Swapping side chains on a minibinder for RsfS

A tryptophan flanked by leucines, on a helical stretch of the ribosomal silencing factor RsfS from Gammaproteobacteria, marks the site for this 68-residue minibinder. All structures and binding effects here are predictions from modelled interfaces, not measurements.

Target sequence: MQINYLKEIVIAALEEIKGQNIKILDVTNLTDIADYMIISSGTSHRQVRALANEIVEKCKAAGCPPISVEGEQHGEWVLVDIGAIITHIMLPEVRNFYCLEKLWDNSLLVEIENIS

Starting binder: MTEEQRKELEFVLQLLMSKILIRLFEGESEEEVEEEVERVFKEYEDYGDAEEIKEKFLEFVFKKFEQQ

Folding the sequences together gives this model.
Amino acid sequence: MQINYLKEIVIAALEEIKGQNIKILDVTNLTDIADYMIISSGTSHRQVRALANEIVEKCKAAGCPPISVEGEQHGEWVLVDIGAIITHIMLPEVRNFYCLEKLWDNSLLVEIENIS
Amino acid sequence: MTEEQRKELEFVLQLLMSKILIRLFEGESEEEVEEEVERVFKEYEDYGDAEEIKEKFLEFVFKKFEQQ
Repeated sequence: MQINYLKEIVIAALEEIKGQNIKILDVTNLTDIADYMIISSGTSHRQVRALANEIVEKCKAAGCPPISVEGEQHGEWVLVDIGAIITHIMLPEVRNFYCLEKLWDNSLLVEIENIS
Repeated sequence: MTEEQRKELEFVLQLLMSKILIRLFEGESEEEVEEEVERVFKEYEDYGDAEEIKEKFLEFVFKKFEQQ
């Protein structure tokens, strides 16, 4: 399975359920563990869960069932781990507070080392 | 710690932070999430001062969760 095909499946799933503010981060220059991180928002707990479920179902149908899915129960933040692609689906307020894009820019290890 | 080890640990910690925060949102206790962190850090025992990094990581994540 080519990684670009899997990426397009995830994006199509997000678009079908009307996920908002889809951000795609190519992380191949940062790590060998994954190729892409995808972040999107759902406006309600139900929509967040629906977005995640659509991704899971489409990836299973393509022969790439997720390694893990975290957060389905409450739907505030769901993480779908497909190995090469890590997808975060979050309520807007959760996404804005944690701002995962900044953590990639600001080094978590530096933030941790500065704790007195 | 080598630069390659640092980059790998950086990604692992960011992913772990996400998973821990999600589990806290779903009502897992601090004790339960600490067990997961312990399990992950066993694989990185040789990366710098792993025990100190782990302790500071937990403090950072719990503080972040409390602030939201």

The binder's first helix runs from that tryptophan, the target's Trp104, across to a strand carrying Trp77, while its third helix lies beside the target's C-terminal end. Below, swapped residues belong to the binder and the residues they touch belong to the target. The starting binder is the first running best.

1. Leu9 and Leu13 both rest against the target's Leu109. Would L9M/L13A help or hurt the interaction? Neither, really, by prediction, so the running best stands. Met9 only grazes Leu109, and Ala13 scarcely reaches Leu108 or Leu109. Close packing from these positions seems dispensable here.

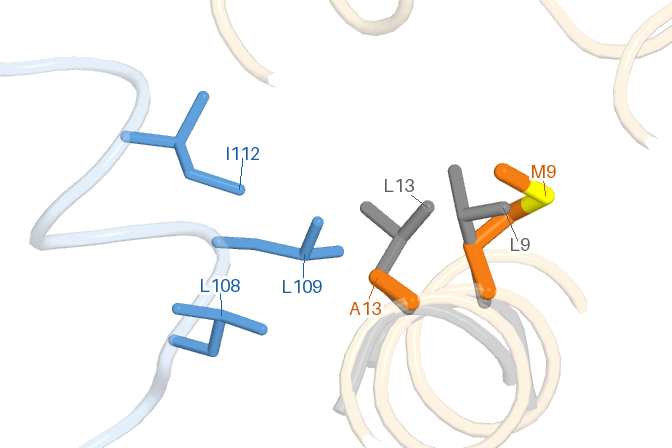
L9M/L13A near the target's Leu108, Leu109 and Ile112, with old side chains gray, new ones orange and target residues blue. These views use one predicted model apiece and draw its polar contacts as dashes; some don't hold up in repeat predictions, and the text doesn't count them.

2. Lys56 lies against the target's Ile112. How does the K56N mutant bind compared with the running best? About the same, in the model, and it is not kept. Asn56 still meets Ile112, suggesting that this contact needs neither lysine's length nor its charge.

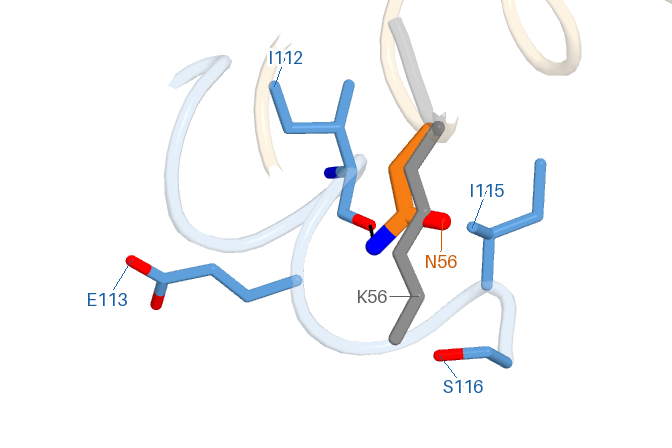
K56N beside the target's Ile112, Glu113 and Ile115.

3. Gln14 contacts the target's Leu103, Trp104 and Leu108 and hydrogen-bonds to the Leu103 backbone. Glu26 bonds to the backbone from Glu72 to His74, and Phe60 covers Leu108, Glu111, Ile112 and Ile115. Would Q14G/E26D/F60K be preferred? No, the running best is predicted to bind better. Gly14 and Asp26 hardly reach their partners, and Lys60 gains a salt bridge to Glu111 but leaves both isoleucines. Any of these losses could be responsible.

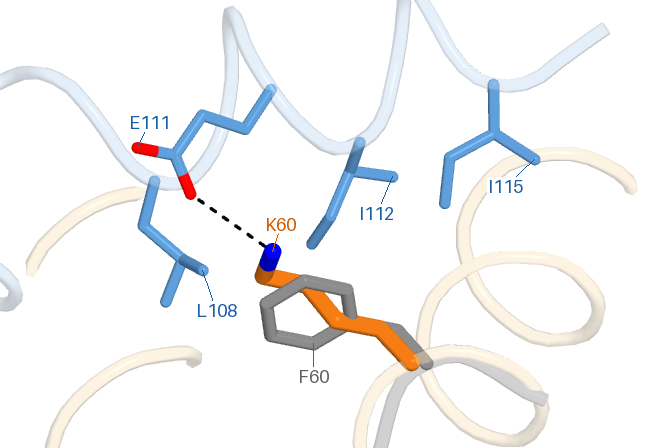
F60K among the target's Leu108, Glu111, Ile112 and Ile115.

4. Phe25 sits against the target's Trp77, Val94 and Tyr98, its backbone bonded to His74. If F25R were made, would you call the result a stronger or weaker binder? Much stronger, as predicted, and it becomes the running best. Arg25 gives up the aromatic contacts but keeps Val94 and forms a salt bridge with Glu76. Arginine probably suits this spot because its stem can cover a nonpolar neighbor while its tip reaches an acid.

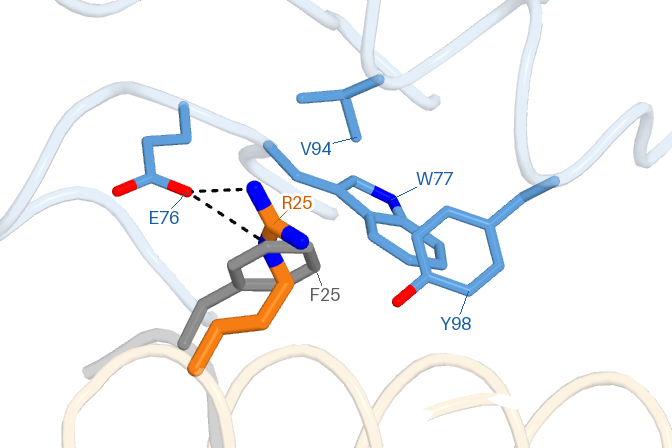
F25R with the target's Glu76, Trp77, Val94 and Tyr98.

5. Gln14 still lies among the target's Leu103, Trp104 and Leu108. Weaker or stronger: the binder with Q14Y? Weaker, by prediction, so it is set aside. Tyr14 reaches Met37 and Leu100 and bonds to the Leu100 backbone, but loses Leu108 and the bond to Leu103. Despite its new contacts, the large, rigid ring may fit this pocket poorly.

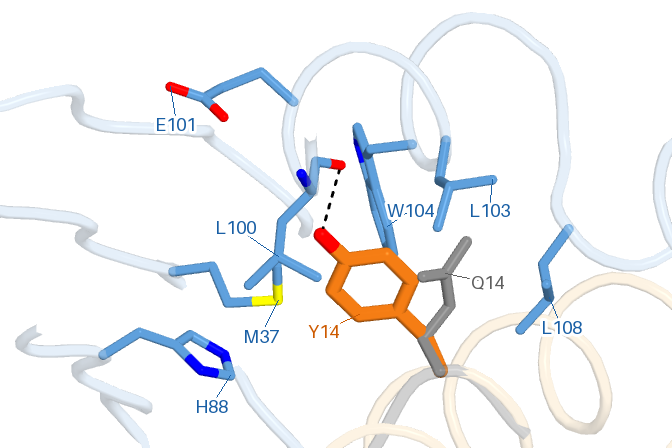
Q14Y among the target's Met37, Leu100, Leu103, Trp104 and Leu108.

6. Gln14 holds a polar amide in that largely nonpolar pocket, while Glu59 just brushes the target's Ile115. Would Q14L/E59K help or hurt? The pair is predicted to help, and both swaps are carried forward. Leu14 keeps Leu103, Trp104 and Leu108 and adds Met37, while Lys59 settles against Ile115. Leucine plausibly fills the pocket without burying a polar group, and lysine may suit the acidic target tail, but their effects are not separated.

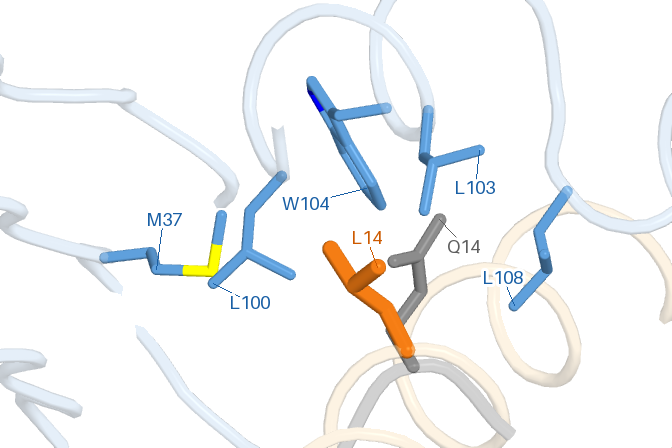
Q14L among the target's Met37, Leu103, Trp104 and Leu108.

7. Glu10 hydrogen-bonds to the target's Ser107 and the backbone of Leu108 and Leu109. Leu15 touches Leu79 and Ile86, and Phe60 covers Leu108, Glu111, Ile112 and Ile115. How does E10N/L15H/F60Y compare with the running best? It is expected to bind more tightly and takes over. Asn10 bonds to the backbone of Leu103, Trp104, Leu108 and Leu109, likely helped by an amide's ability to both donate and accept. His15 keeps leucine's partners, and Tyr60 keeps phenylalanine's while adding a hydrogen bond to Glu111. The credit belongs to the set.

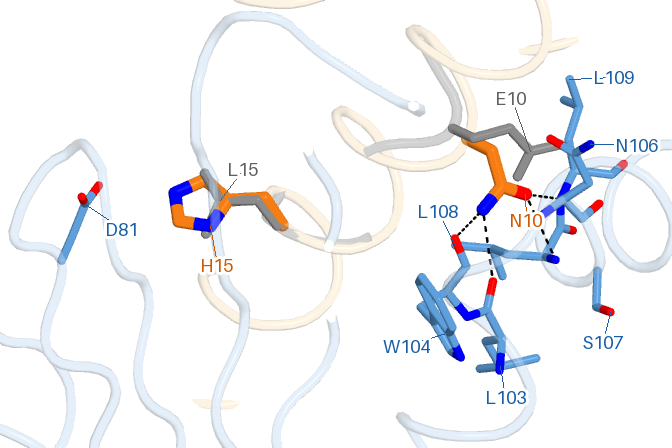
E10N and L15H near the target's Asp81, Leu103, Trp104, Leu108 and Leu109.

8. Asn10 now holds that stretch of target backbone, Leu14 fills the Trp104 pocket, and Lys59 skims Ile115 and Ser116. Would N10Q/L14F/K59R be preferred? No, the running best is predicted to bind far better. Gln10 retains only the backbone bond to Leu109, Phe14 adds Leu100, and Arg59 bonds to the Ser116 backbone. The longer amide may overshoot its partners, and the ring may crowd the pocket.

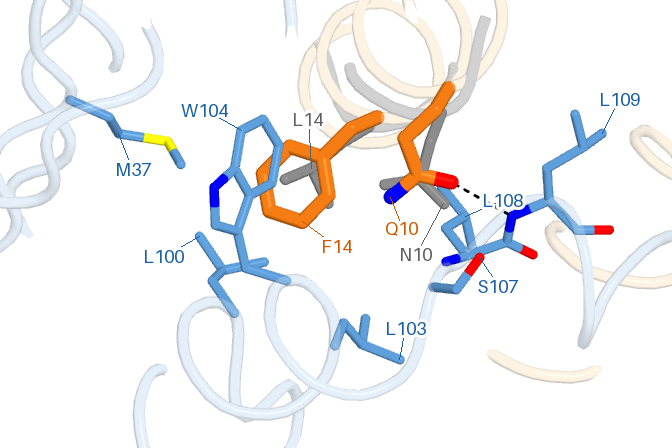
N10Q and L14F near the target's Met37, Leu100, Leu103, Trp104 and Leu109.

9. Lys19 lightly touches the target's Glu70 and Leu79, Leu21 rests on Trp77 and Tyr98, and Arg23 forms a salt bridge with Glu70. With K19L/L21R/R23A, would you expect a stronger or weaker binder? Far weaker, by prediction, and it is dropped. The model cannot place this mutant reliably, so its contacts are unknown. Charging a nonpolar contact and removing the positive charges near Glu70 are both plausible causes.

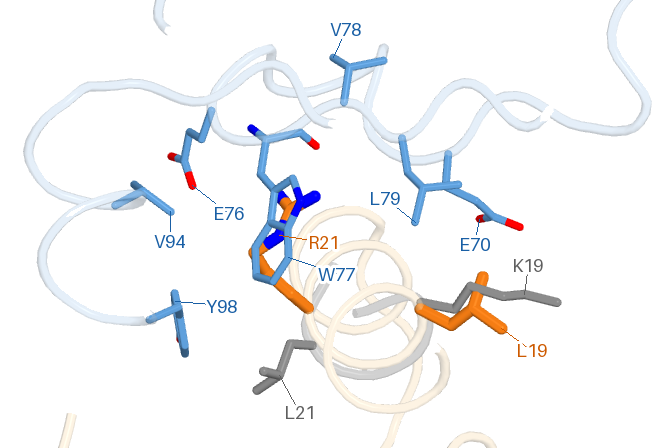
L21R and K19L, laid onto the earlier design's pose, near the target's Glu70, Trp77, Leu79 and Tyr98.

10. Met1 grazes the target's Leu109 and Glu113, Asn10 bonds to the backbone around Trp104, and Leu14 occupies the pocket. Weaker or stronger: M1F/N10S/L14Y? Much weaker in the model, leaving the running best in place. Phe1 finds no lasting partner, and Ser10 touches Asn106 without the backbone bonds. Tyr14 again trades Leu108 for Leu100. Serine is probably too short, and tyrosine has already fared poorly here as a single swap.

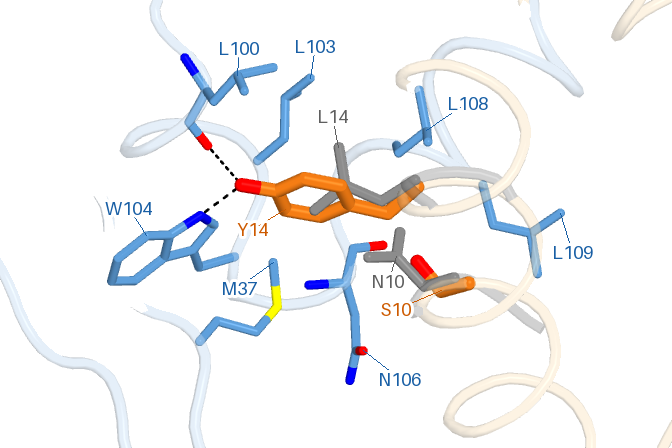
N10S and L14Y near the target's Leu100, Leu103, Trp104, Asn106 and Leu108.

11. Asn10 links the target backbone at Leu103 and Trp104 to that at Leu108 and Leu109, while His15 lies on Leu79 and Ile86. Would N10H/H15N help or hurt? It is predicted to hurt and is not kept. His10 makes broad contact, but its backbone bonds go only to Leu103 and Asn106. Asn15 nearly loses both partners, and the binder's Leu14 slips off Leu103. An altered bonding pattern, thinner packing or both could explain it.

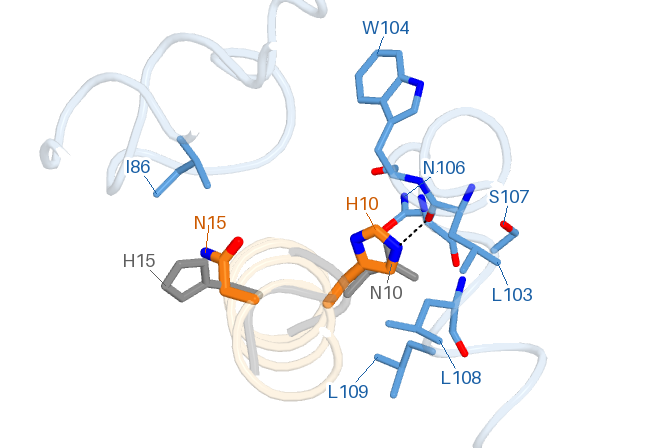
N10H/H15N near the target's Ile86, Leu103, Trp104, Asn106 and Leu109.

12. Glu26 lies along the target's Gly71, Gln73 and His74, bonding to the backbone of the last two. How does E26D compare with the running best? Its predicted binding is about equal, so Glu26 stays. The shorter Asp26 touches and hydrogen-bonds to His74 alone. The wider loop contacts seem to add little, which hints that the other swaps caused the decline in mutant 3.

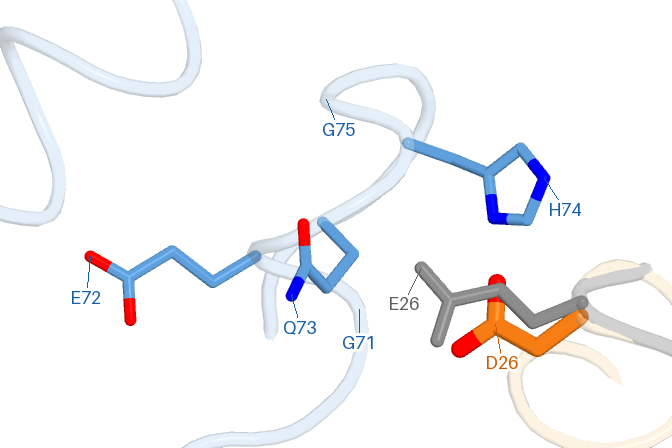
E26D beside the target's loop from Gly71 to Gly75.

13. Arg23 pairs with the target's Glu70. Lys56 lies along Ile112, Glu113 and Ile115, bonding to the Glu113 backbone, and Lys64 brushes Phe97 and Tyr98. Would R23Y/K56F/K64T be preferred? No, the model favors the running best. Tyr23 replaces the salt bridge with a hydrogen bond, Phe56 meets Ile112 and Ser116 without the backbone bond, and Thr64 touches Tyr98. Shedding positive charge against an acidic surface may be costly, although asparagine was tolerated at position 56 earlier.

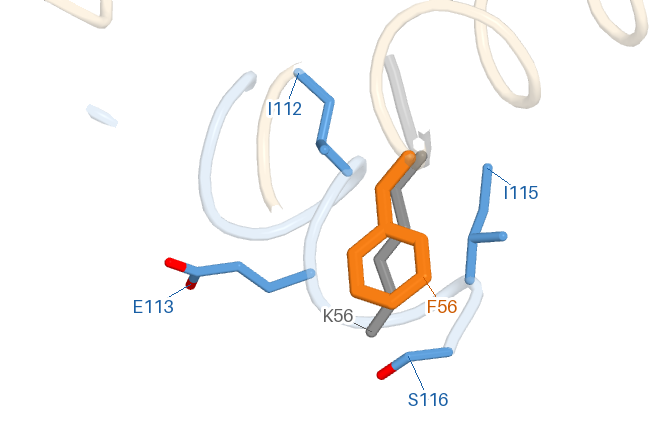
K56F beside the target's Ile112, Glu113, Ile115 and Ser116.

14. Lys7 leans on the target's Leu30. If K7Q were made, would the binder be stronger or weaker? Neither; it is predicted to be comparable, and Lys7 remains. Gln7 makes the same contact, which apparently needs no charge.

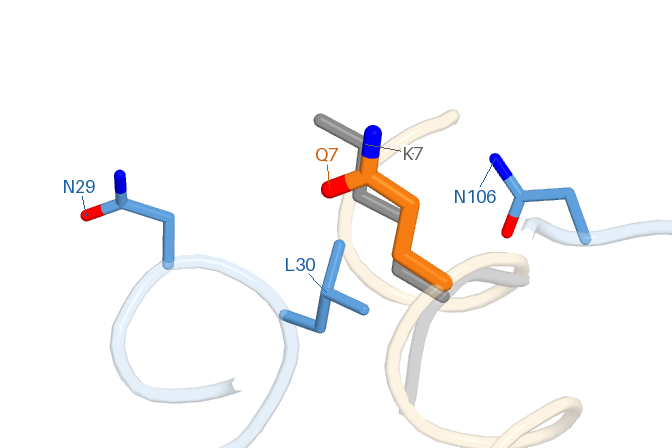
K7Q near the target's Asn29, Leu30 and Asn106.

15. Glu8 shares a backbone-to-backbone hydrogen bond with the target's Leu30, Met17 rests on Leu108, and Phe65 grazes Tyr98. Weaker or stronger: E8I/M17R/F65V? Far weaker, by prediction, so none is kept. Ile8 has no steady partner, and Val65 still only grazes Tyr98. Arg17 bonds to the Tyr98 backbone but lies against Leu103 and Leu108. A charge among leucines may be costly, though the other swaps could also disturb the binder's own fold.

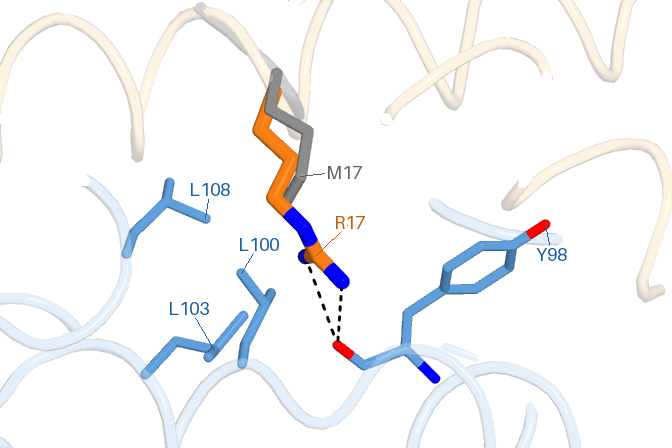
M17R among the target's Tyr98, Leu100, Leu103 and Leu108.

16. Lys19 sits loosely by the target's Glu70 and Leu79, Phe57 touches Ile112, and Lys64 skims Phe97 and Tyr98. Would K19F/F57M/K64W help or hurt? It is predicted to hurt greatly and is dropped. Phe19 meets Glu70, Met57 keeps Ile112, and Trp64 spreads over Phe97, Tyr98 and Leu103. Meanwhile the binder's Tyr60 loses its packing against Glu111 and Ile112. The added bulk may displace the third helix, and Phe19 offers Glu70 no countercharge.

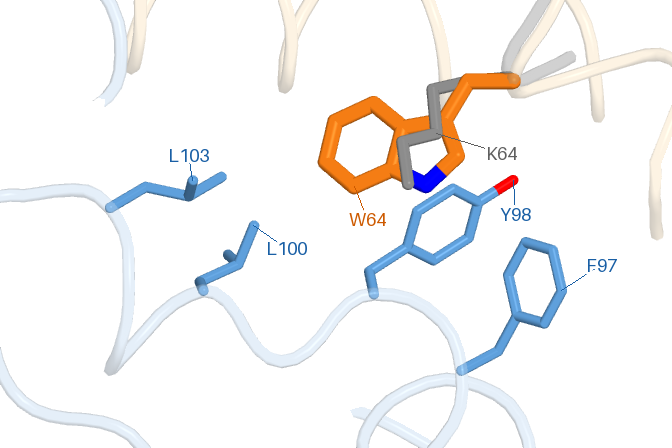
K64W near the target's Phe97, Tyr98, Leu100 and Leu103.

17. Leu13 now touches the target's Ile112, and Gln68 rests on Phe97. How does L13I/Q68K compare with the running best? It is predicted to bind more weakly and is set aside. Ile13 adds Leu108 and Leu109, while Lys68 only brushes Phe97 and Tyr98. The binder's Arg25 leaves Val94 and bonds to Tyr98. These mixed changes do not clearly explain the decline.

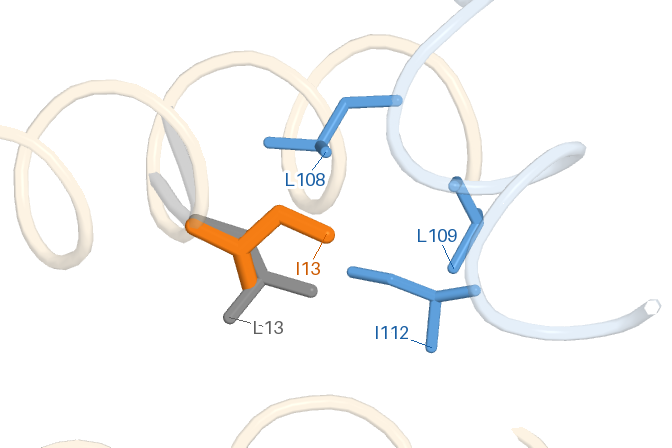
L13I beside the target's Leu108, Leu109 and Ile112.

The best design overall is mutant 7, which carries E10N/Q14L/L15H/F25R/E59K/F60Y. It is predicted to bind far better than the start, with a confidently modelled interface.

Final binder: MTEEQRKELNFVLLHLMSKILIRLREGESEEEVEEEVERVFKEYEDYGDAEEIKEKFLKYVFKKFEQQ

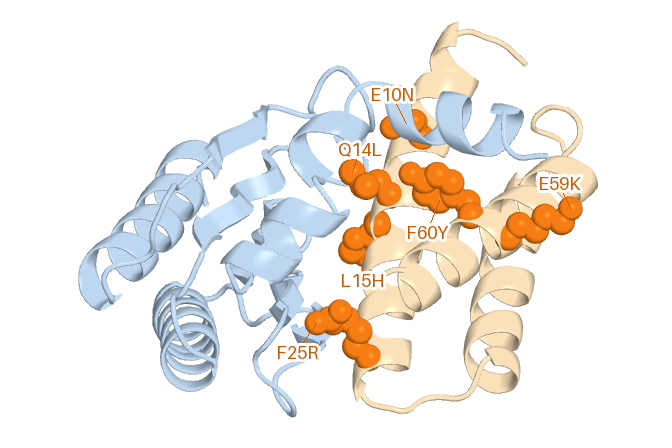
The final complex, with the target pale blue, the binder pale orange and side chains that differ from the start as orange spheres.

The predictions favor arginine at binder position 25, pairing with the target's Glu76 while covering Val94; this is the only gain traced to a single swap. Around the target's Trp104, they favor a short amide at position 10 to bond with the backbone and a medium aliphatic side chain at 14 to fill the pocket. Mutants with glutamine, serine or histidine in place of Asn10, or a ring at 14, all fare worse, though mostly alongside other swaps.

The favored design also covers the target's Leu79 and Ile86 with His15, and uses Tyr60 to combine nonpolar contact with a hydrogen bond to Glu111. It keeps Leu21 and Ile22 against the target's Trp77, Met17 against Leu108, and Arg23 paired with Glu70. Binder positions 7, 9, 26 and 56 tolerate modest changes. On the evidence of combined swaps, the predictions argue against a positive charge at 17 or 21, stripping the basic residues near the target's Glu70, and adding aromatic bulk at 19 or 64 simply to gain contact.